A nanobody against Caenorhabditis elegans profilin-1, swap by swap

The starting design is a 118-residue nanobody that sits across strands, loops and short stretches of helix on profilin-1 (pfn-1), an actin-binding protein of Caenorhabditis elegans. All the structures and binding effects here are computed predictions, and none has been measured.

Target sequence: MSGWNAYIDTMTAAAPSIKRCAIVGAADGSVWARTEADNVFKASEEELKTFVALFNDVTQVPAKGADIEGVHYVVPRTEESLIFGKKENTGFFAVKTKSAVLIAVYEGPNEVAAQVRKAVESMQTYLNNAGY

Starting nanobody: EVQLVESGGGLVQPGGSLTLSCAASGFTFDDYALAWYRQAPGKKRELVAGISSGGSTVYMDSVKGRFTISRDNAKNSVYLQMNSLRAEDTAVYYCAAPSPEGYGFDYWGQGTLVTVSS

Predicted complex (target, then binder):
């Protein structure tokens, strides 16, 4: 597939509460890398295309919520390059880089959410600095 | 500044119904998702239901089909209709709103007690 799998490993190592994650193209939602095997990130291409398009206007996302892996999440608020959602004891963080969207699905209370955000935002910064 | 005031809790028999209300102020209500949480004695606070600003909803699995979250943006209010109540639904229920800097629903009120008992 690509050398992008190392970035998946880096994010999951940085925040163990991340259960599944992916790096997808910002323009079309194409999967560049994802968690595999026992922790397969299971979003369809159609769902991912819809999801990355949310970054075209993040201010409208709290009105709709967001769907990932067939699961609907409420989105409490957004930031310019950040969407996050909550459902029960699970959530996601998604950040946009120049070329990609990083998605991490986690389990745990709000206390672990900061750790997950830090992991995905560190990778966001790294990829942006690398021109992605 | 942000205020969330819950009401409507009380004692109810199993199988009964209650409607919880939450009056909100101190923020632009229409722009944000809102949620109901609950906390039973000796347990962690858990998200019961959430509602987007446009009205889409999420529910914890054990209440889906029995509870309905709704909102009235004109009244800055969010509601939880609880039907087919069970003893396990006994808890303090909290209305919750996001903070500008948080990663979830970080503002909540004092709560309203729901007791389901014969």
């Amino acid at each position: 597939m690509s050398g992008w799998n190392a970035y998946i490993d880096t994010m999951t190592a940085a925040a163990p509460s991340i259960k599944r994650c992916a790096i997808v193209g910002a323009a079309d939602g194409s999967v560049w890398a994802r968690t595999e095997a026992d922790n397969v990130f299971k979003a369809s291409e159609e769902e991912l295309k819809t999801f990355v398009a949310l970054f075209n206007d993040v201010t409208q996302v709290p009105a709709k919520g967001a769907d990932i892996e067939g699961v609907h999440y409420v989105v409490p608020r957004t930031e310019e390059s950040l969407i996050f959602g909550k459902k029960e004891n699970t959530g996601f963080f998604a950040v946009k880089t120049k070329s990609a969207v990083l998605i991490a699905v986690y389990e745990g209370p709000n206390e672990v959410a900061a750790q997950v955000r830090k992991a995905v935002e560190s990778m966001q910064t790294y990829l942006n600095n690398a021109g992605y | 500044e942000v205020q969330l005031v819950e009401s409507g809790g009380g004692l109810v028999q199993p199988g009964g119904s209650l409607t919880l209300s939450c009056a909100a102020s101190g923020f632009t209500f229409d722009d944000y998702a809102l949620a109901w949480y609950r906390q039973a004695p000796g347990k962690k606070r858990e998200l019961v239901a959430g509602i987007s600003s446009g009205g889409s909803t999420v529910y914890m699995d054990s209440v889906k089909g029995r509870f309905t979250i709704s909102r009235d943006n004109a009244k800055n209010s969010v509601y939880l209709q609880m039907n087919s109540l069970r003893a396990e639904d006994t808890a303090v229920y909290y209305c919750a709103a996001p903070s500008p800097e948080g990663y979830g629903f970080d503002y909540w009120g004092q709560g309203t007690l729901v007791t389901v008992s014969s």

Numbering runs sequentially along each chain, with no antibody scheme, and residues are the nanobody's unless marked as the target's. In CDR2, Ser52, Ser53, Gly54 and Ser56 hydrogen-bond to the target backbone from Pro62 to Lys64, and Val58 lies on target His72, Tyr73, Val74 and Lys87. CDR3 holds target Arg77 through backbone hydrogen bonds, with Tyr32 of CDR1 alongside. Pro98 and Phe105 cover target Pro76, Tyr103 reaches target Arg117, and framework Asp61 forms a salt bridge with target Lys87. Each variant is compared with its parent, the best design up to that point.

With p.Ser56Asp, p.Glu101Ser and p.Gly102Asp, predicted binding goes down. In the parent, Ser56 hydrogen-bonds to target Lys64 and His72, Glu101 grazes target Arg77, and the Gly102 backbone bonds to that arginine. The variant cannot be placed reliably on the target, so contacts cannot tell us which swap costs most.

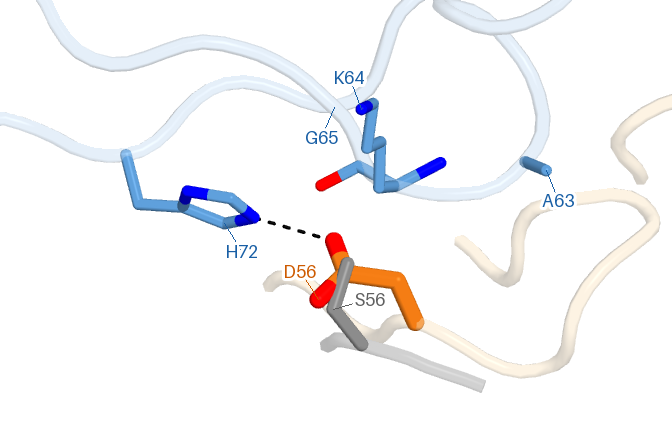
The p.Ser56Asp swap, old side chain gray and new orange, with target Ala63, Lys64, Gly65 and His72 in blue. Each close-up shows one of several predicted models, with close polar atoms joined by dashes; a bond that most other predictions lack is treated as absent in the text.

If p.Ser56Asp and p.Pro100Tyr were made, binding would be expected to suffer badly. Pro100 bonds to target Arg77 through its backbone, and a bulky tyrosine might disturb that turn of CDR3. With two swaps and no dependable model of the complex, this remains a guess.

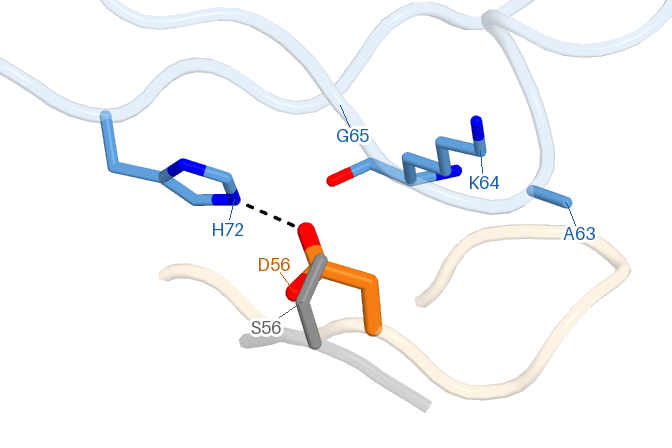
The p.Ser56Asp swap beside target Lys64 and His72.

With p.Ser52Gly and p.Pro100Ser in place, modelled binding is far stronger than the parent's, and this variant becomes the parent. Position 52 gives up its hydrogen bond to the backbone of target Ala63, while Ser100 keeps the backbone bond to target Arg77. Elsewhere, Ala33 in CDR1 now rests on target Pro76 and bonds to it backbone to backbone, and framework Leu47 reaches target Lys86. Removing a side chain and a rigid ring may let the nanobody settle closer, though neither swap can be credited alone.

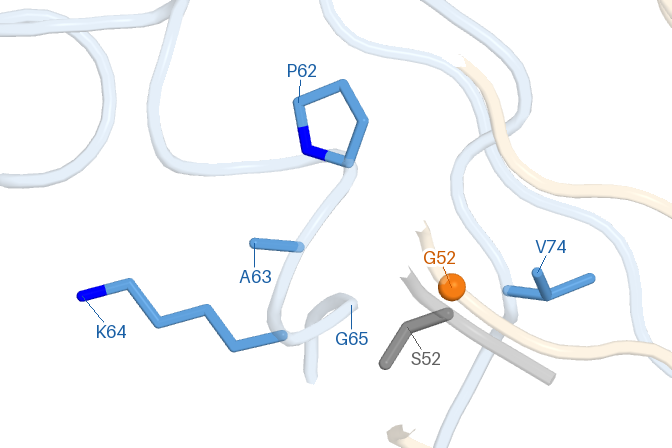
The p.Ser52Gly swap with target Pro62, Ala63 and Val74.

Against this parent, p.Gly52Ser, p.Ser56Asp and p.Ser100Trp are predicted to make a far poorer binder. They restore a side chain where Gly52 skims target Pro62, Ala63 and Val74, alter the partner of target His72, and put a large ring in the turn holding target Arg77. Crowding at 52 or 100 is plausible, but there is no trustworthy pose to check.

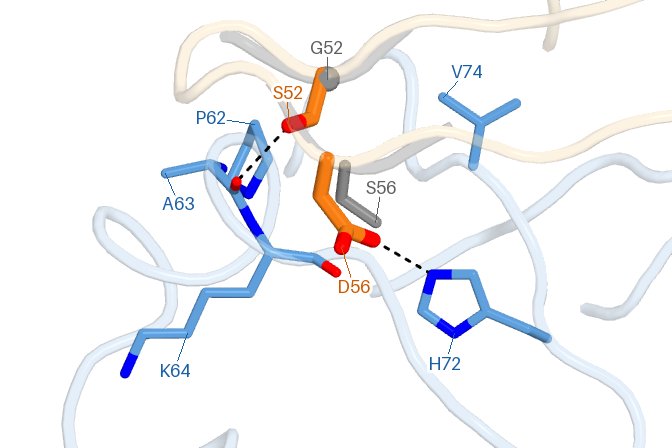
The p.Ser56Asp and p.Gly52Ser swaps among target Ala63, Lys64, His72 and Val74.

With p.Leu34Met, p.Gly55Asp, p.Ser56Asp and p.Ser99Thr, predicted binding goes up, and all four are carried forward. Asp56 loses serine's bond to the backbone of target Lys64 but still lies against that lysine and bonds to target His72. Negative charge near a lysine may help, and evidently aspartate here is not enough by itself to explain the earlier losses. Met34 makes no lasting contact, Asp55 only brushes target Ala63, and Thr99 keeps the backbone bond to target Arg77. Nearby, Ser53 gains packing on target Pro62 as Gly54 loses its bond to target Ala63.

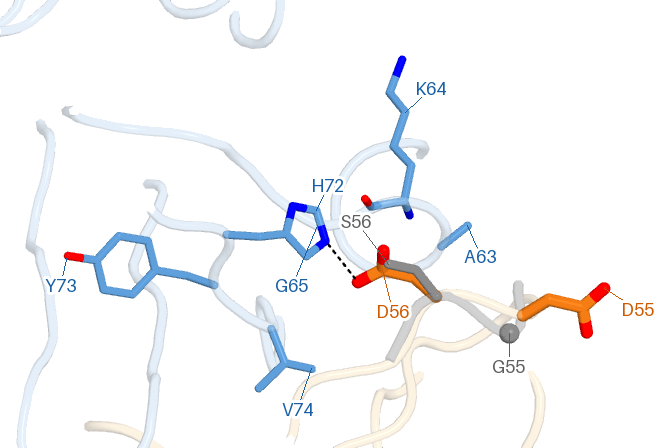
The p.Ser56Asp and p.Gly55Asp swaps near target Ala63, Lys64 and His72.

Making p.Ser53Ile, p.Ser100Ala, p.Gly102Lys and p.Asp106Asn would be expected to compromise binding severely. Isoleucine lacks the hydroxyl that Ser53 offers to the backbone of target Ala63. Positions 100 and 102 both hold target Arg77, which a lysine might repel, while Asp106 only grazes target Asn110. No reliable pose emerges to separate these effects.

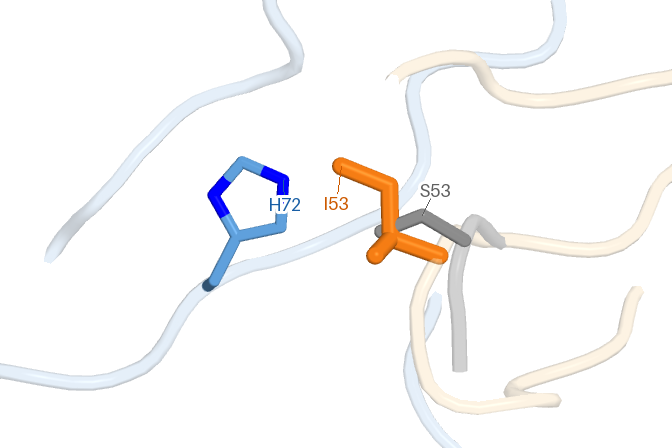
The p.Ser53Ile swap with target His72, the old binder laid onto the new pose.

With p.Asp31Thr, p.Ile51Val, p.Thr99Arg, p.Ser100Asp and p.Glu101Thr in place, computed binding is stronger, giving a new parent. The contacts do not explain why. Positions 31 and 51 remain at the fringe, by target Pro62 and Val74 respectively. The backbone still bonds to target Arg77 at 99 and 100, and to target Arg117 at 101. Asp100 may complement the charge of target Arg77, but it arrives with four other swaps.

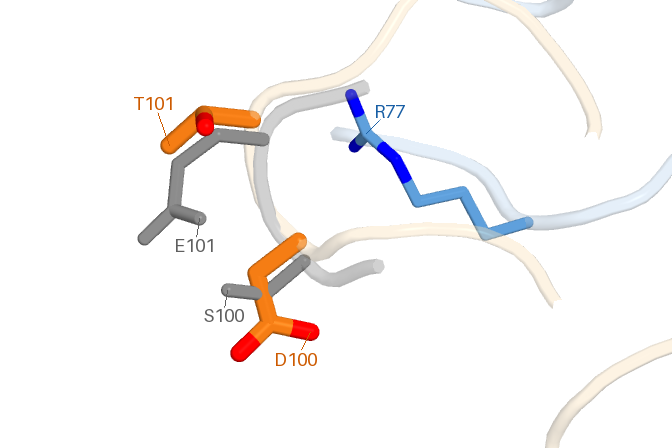
The p.Ser100Asp and p.Glu101Thr swaps beside target Arg77.

Against the parent, p.Ser53Met is predicted to leave a far poorer binder. As a lone swap, it ties the effect to position 53. Methionine keeps the backbone bond to target Pro62 and lies against target Pro62 and Ala63, but cannot replace the hydroxyl's bond to the latter's backbone. Farther off, Tyr59 loses a backbone bond to target Lys87. The site seems to need a small hydrogen-bond donor, for which hydrophobic bulk is no substitute.

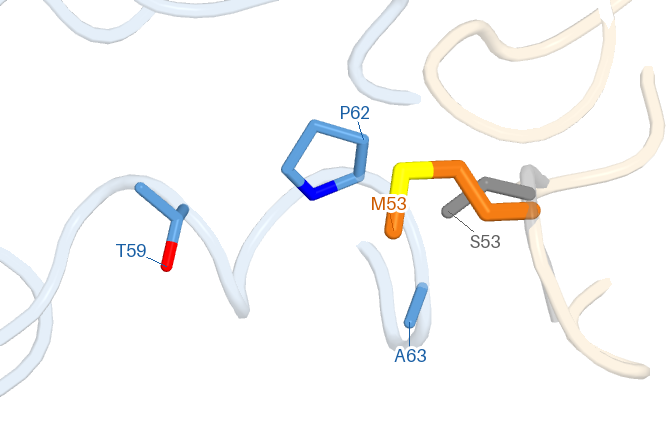
The p.Ser53Met swap with target Thr59, Pro62 and Ala63.

With p.Arg99Lys, p.Asp100Pro and p.Thr101Glu, predicted binding goes down. The backbone bonds to target Arg77 survive, but position 101 loses its bond to target Arg117. Although Asp56 gains a backbone bond to target Ala63, Val58 and Tyr59 let go of target Lys87, and Asp61 loses its backbone bond to target Glu88. This suggests that changes in CDR3 can shift how the far side of the nanobody sits.

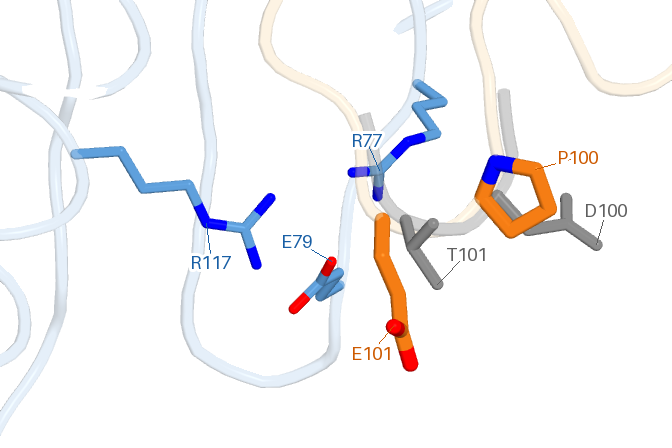
The p.Asp100Pro and p.Thr101Glu swaps with target Arg77, Glu79 and Arg117.

If p.Ser53Thr and p.Thr101Ser were made, binding would be expected to stay about the same, so the parent stands. Threonine preserves serine's contacts with target Pro62 and Ala63, including the side-chain hydrogen bond, which supports the idea that the hydroxyl matters. Ser101 drops the backbone bond to target Arg117 at no evident net cost.

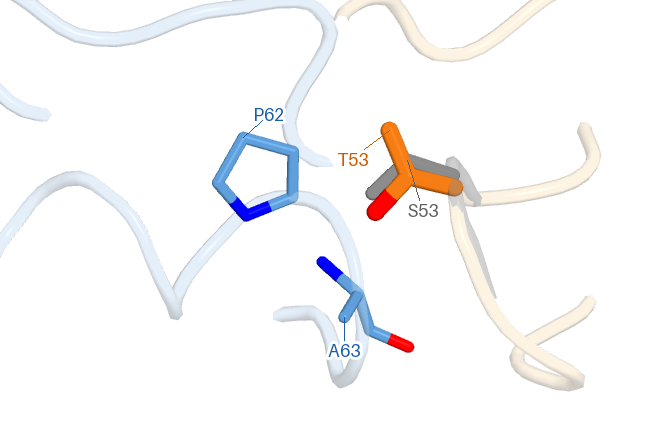
The p.Ser53Thr swap beside target Pro62 and Ala63.

With p.Arg99Thr, p.Asp100Ser and p.Thr101Glu in place, modelled binding is about level with the parent's, and the swaps are not kept. Glu101 loses the bond to target Arg117 and Pro98 slips off target Arg77, but 99 and 100 still bond to that arginine. Because they use their backbone, their side chains probably have some freedom, and the charge on Asp100 looks dispensable.

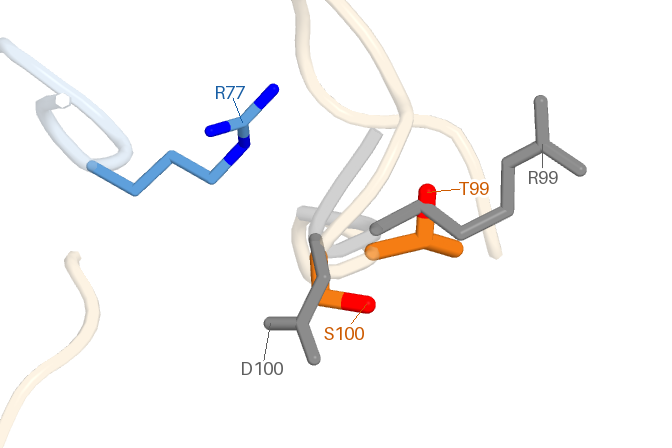
The p.Asp100Ser and p.Arg99Thr swaps beside target Arg77.

Against the parent, p.Gly54Ala and p.Thr101Ser are predicted to give a slightly better binder, and both are carried forward. Ala54 rests on target Ala63, which glycine only skimmed, while Ser101 trades the bond to target Arg117 for glancing contact. The added methyl group is a plausible source of this small gain, though it is not tested alone.

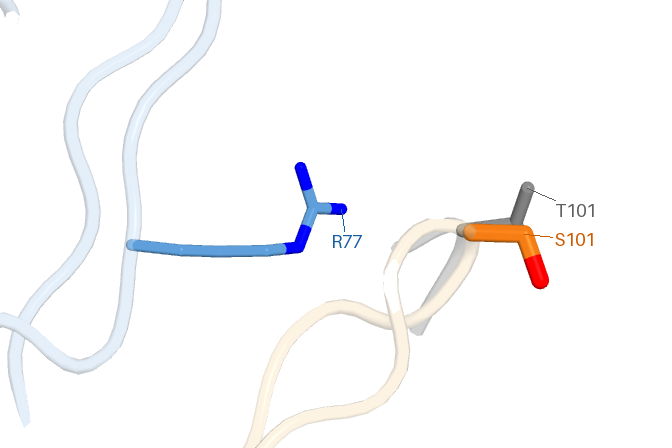
The p.Thr101Ser swap near target Arg77.

With p.Pro98Gln, predicted binding falls steeply. Pro98 presses its ring against target Pro76 and Arg77, just ahead of the backbone stretch that holds the arginine. A flexible, polar glutamine probably sacrifices both that fit and the restraint on the loop, although its pose is too uncertain to read.

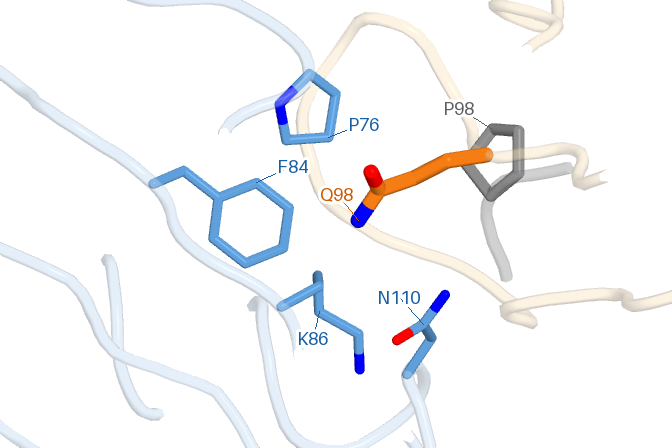
The p.Pro98Gln swap with target Pro76, Phe84, Lys86 and Asn110, the old binder laid onto the new pose.

Making p.Ala54Gly and p.Arg99Lys would be expected to leave binding essentially untouched, and the parent stays. Position 54 loses its packing on target Ala63, Lys99 keeps the backbone bond to target Arg77, and Tyr103 moves its packing from target Arg117 to target Asn110. Whatever the methyl at 54 contributes seems small.

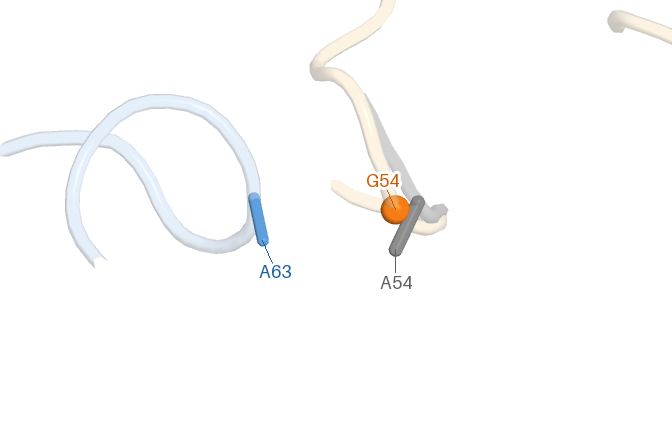
The p.Ala54Gly swap beside target Ala63.

With p.Ser53Thr, p.Asp55Gly and p.Arg99Lys in place, computed binding is about the same, and the parent is retained. Thr53 again reproduces serine's bonds to target Pro62 and Ala63, and Lys99 holds target Arg77 as before. Gly55 gives up only a faint touch on target Ala63, suggesting that aspartate there does little.

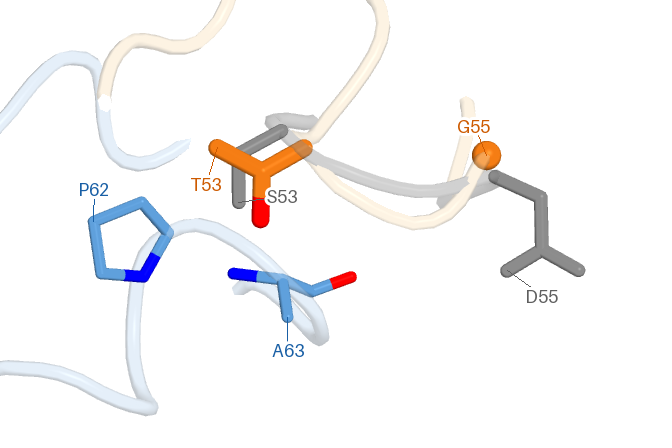
The p.Ser53Thr and p.Asp55Gly swaps with target Pro62 and Ala63.

Against the parent, p.Ala33Trp and p.Asp56Leu are predicted to make a far poorer binder. Ala33 lies close enough to target Pro76 for their backbones to bond, probably leaving no room for tryptophan, and leucine cannot make the hydrogen bond from Asp56 to target His72. Either could be responsible, and the variant has no convincing placement to settle it.

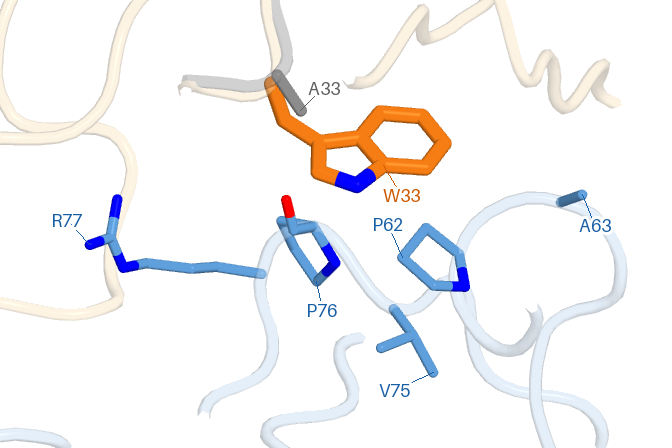
The p.Ala33Trp swap with target Pro62, Val75, Pro76 and Arg77, the old binder laid onto the new pose.

The best design overall is therefore the variant that introduces p.Gly54Ala and p.Thr101Ser, with a confidently modelled interface and far better predicted binding than the start. Relative to the start it carries p.Asp31Thr, p.Leu34Met, p.Ile51Val, p.Ser52Gly, p.Gly54Ala, p.Gly55Asp, p.Ser56Asp, p.Ser99Arg, p.Pro100Asp and p.Glu101Ser.

Its sequence: EVQLVESGGGLVQPGGSLTLSCAASGFTFDTYAMAWYRQAPGKKRELVAGVGSADDTVYMDSVKGRFTISRDNAKNSVYLQMNSLRAEDTAVYYCAAPRDSGYGFDYWGQGTLVTVSS

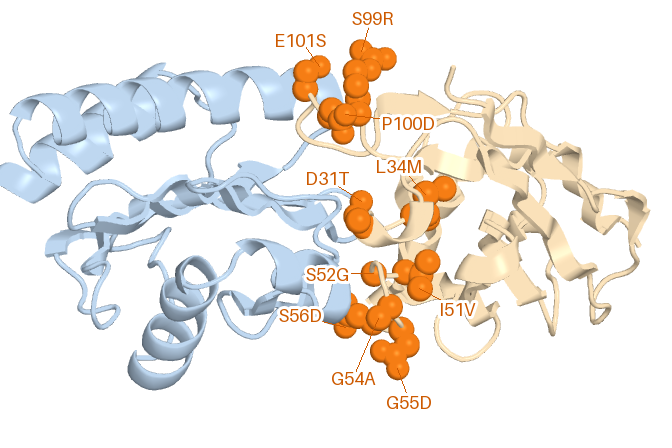
The whole final complex, target pale blue and nanobody pale orange, with side chains that differ from the start as orange spheres.

For this target, the predictions favor a close fit built from compact side chains and backbone hydrogen bonds. The clearest preferences are serine or threonine at 53, against target Pro62 and Ala63, and proline at 98, against target Pro76 and Arg77. Grouped swaps also point, less firmly, to alanine at 33, glycine at 52, and serine or aspartate at 56 to bond with target His72. CDR3 holds target Arg77 by the backbone of 99, 100 and Gly102, and positions 99 to 101 accept several polar or charged side chains. Tyr32, Leu47, Val58, Tyr103 and Phe105 supply packing and Asp61 a salt bridge, though none of them is varied. The predictions argue against hydrophobic bulk at 53 and giving up the proline at 98. More tentatively, since these appear only alongside other swaps, they disfavor large aromatics at 33 or 100, leucine at 56, and a charged side chain in place of Gly102.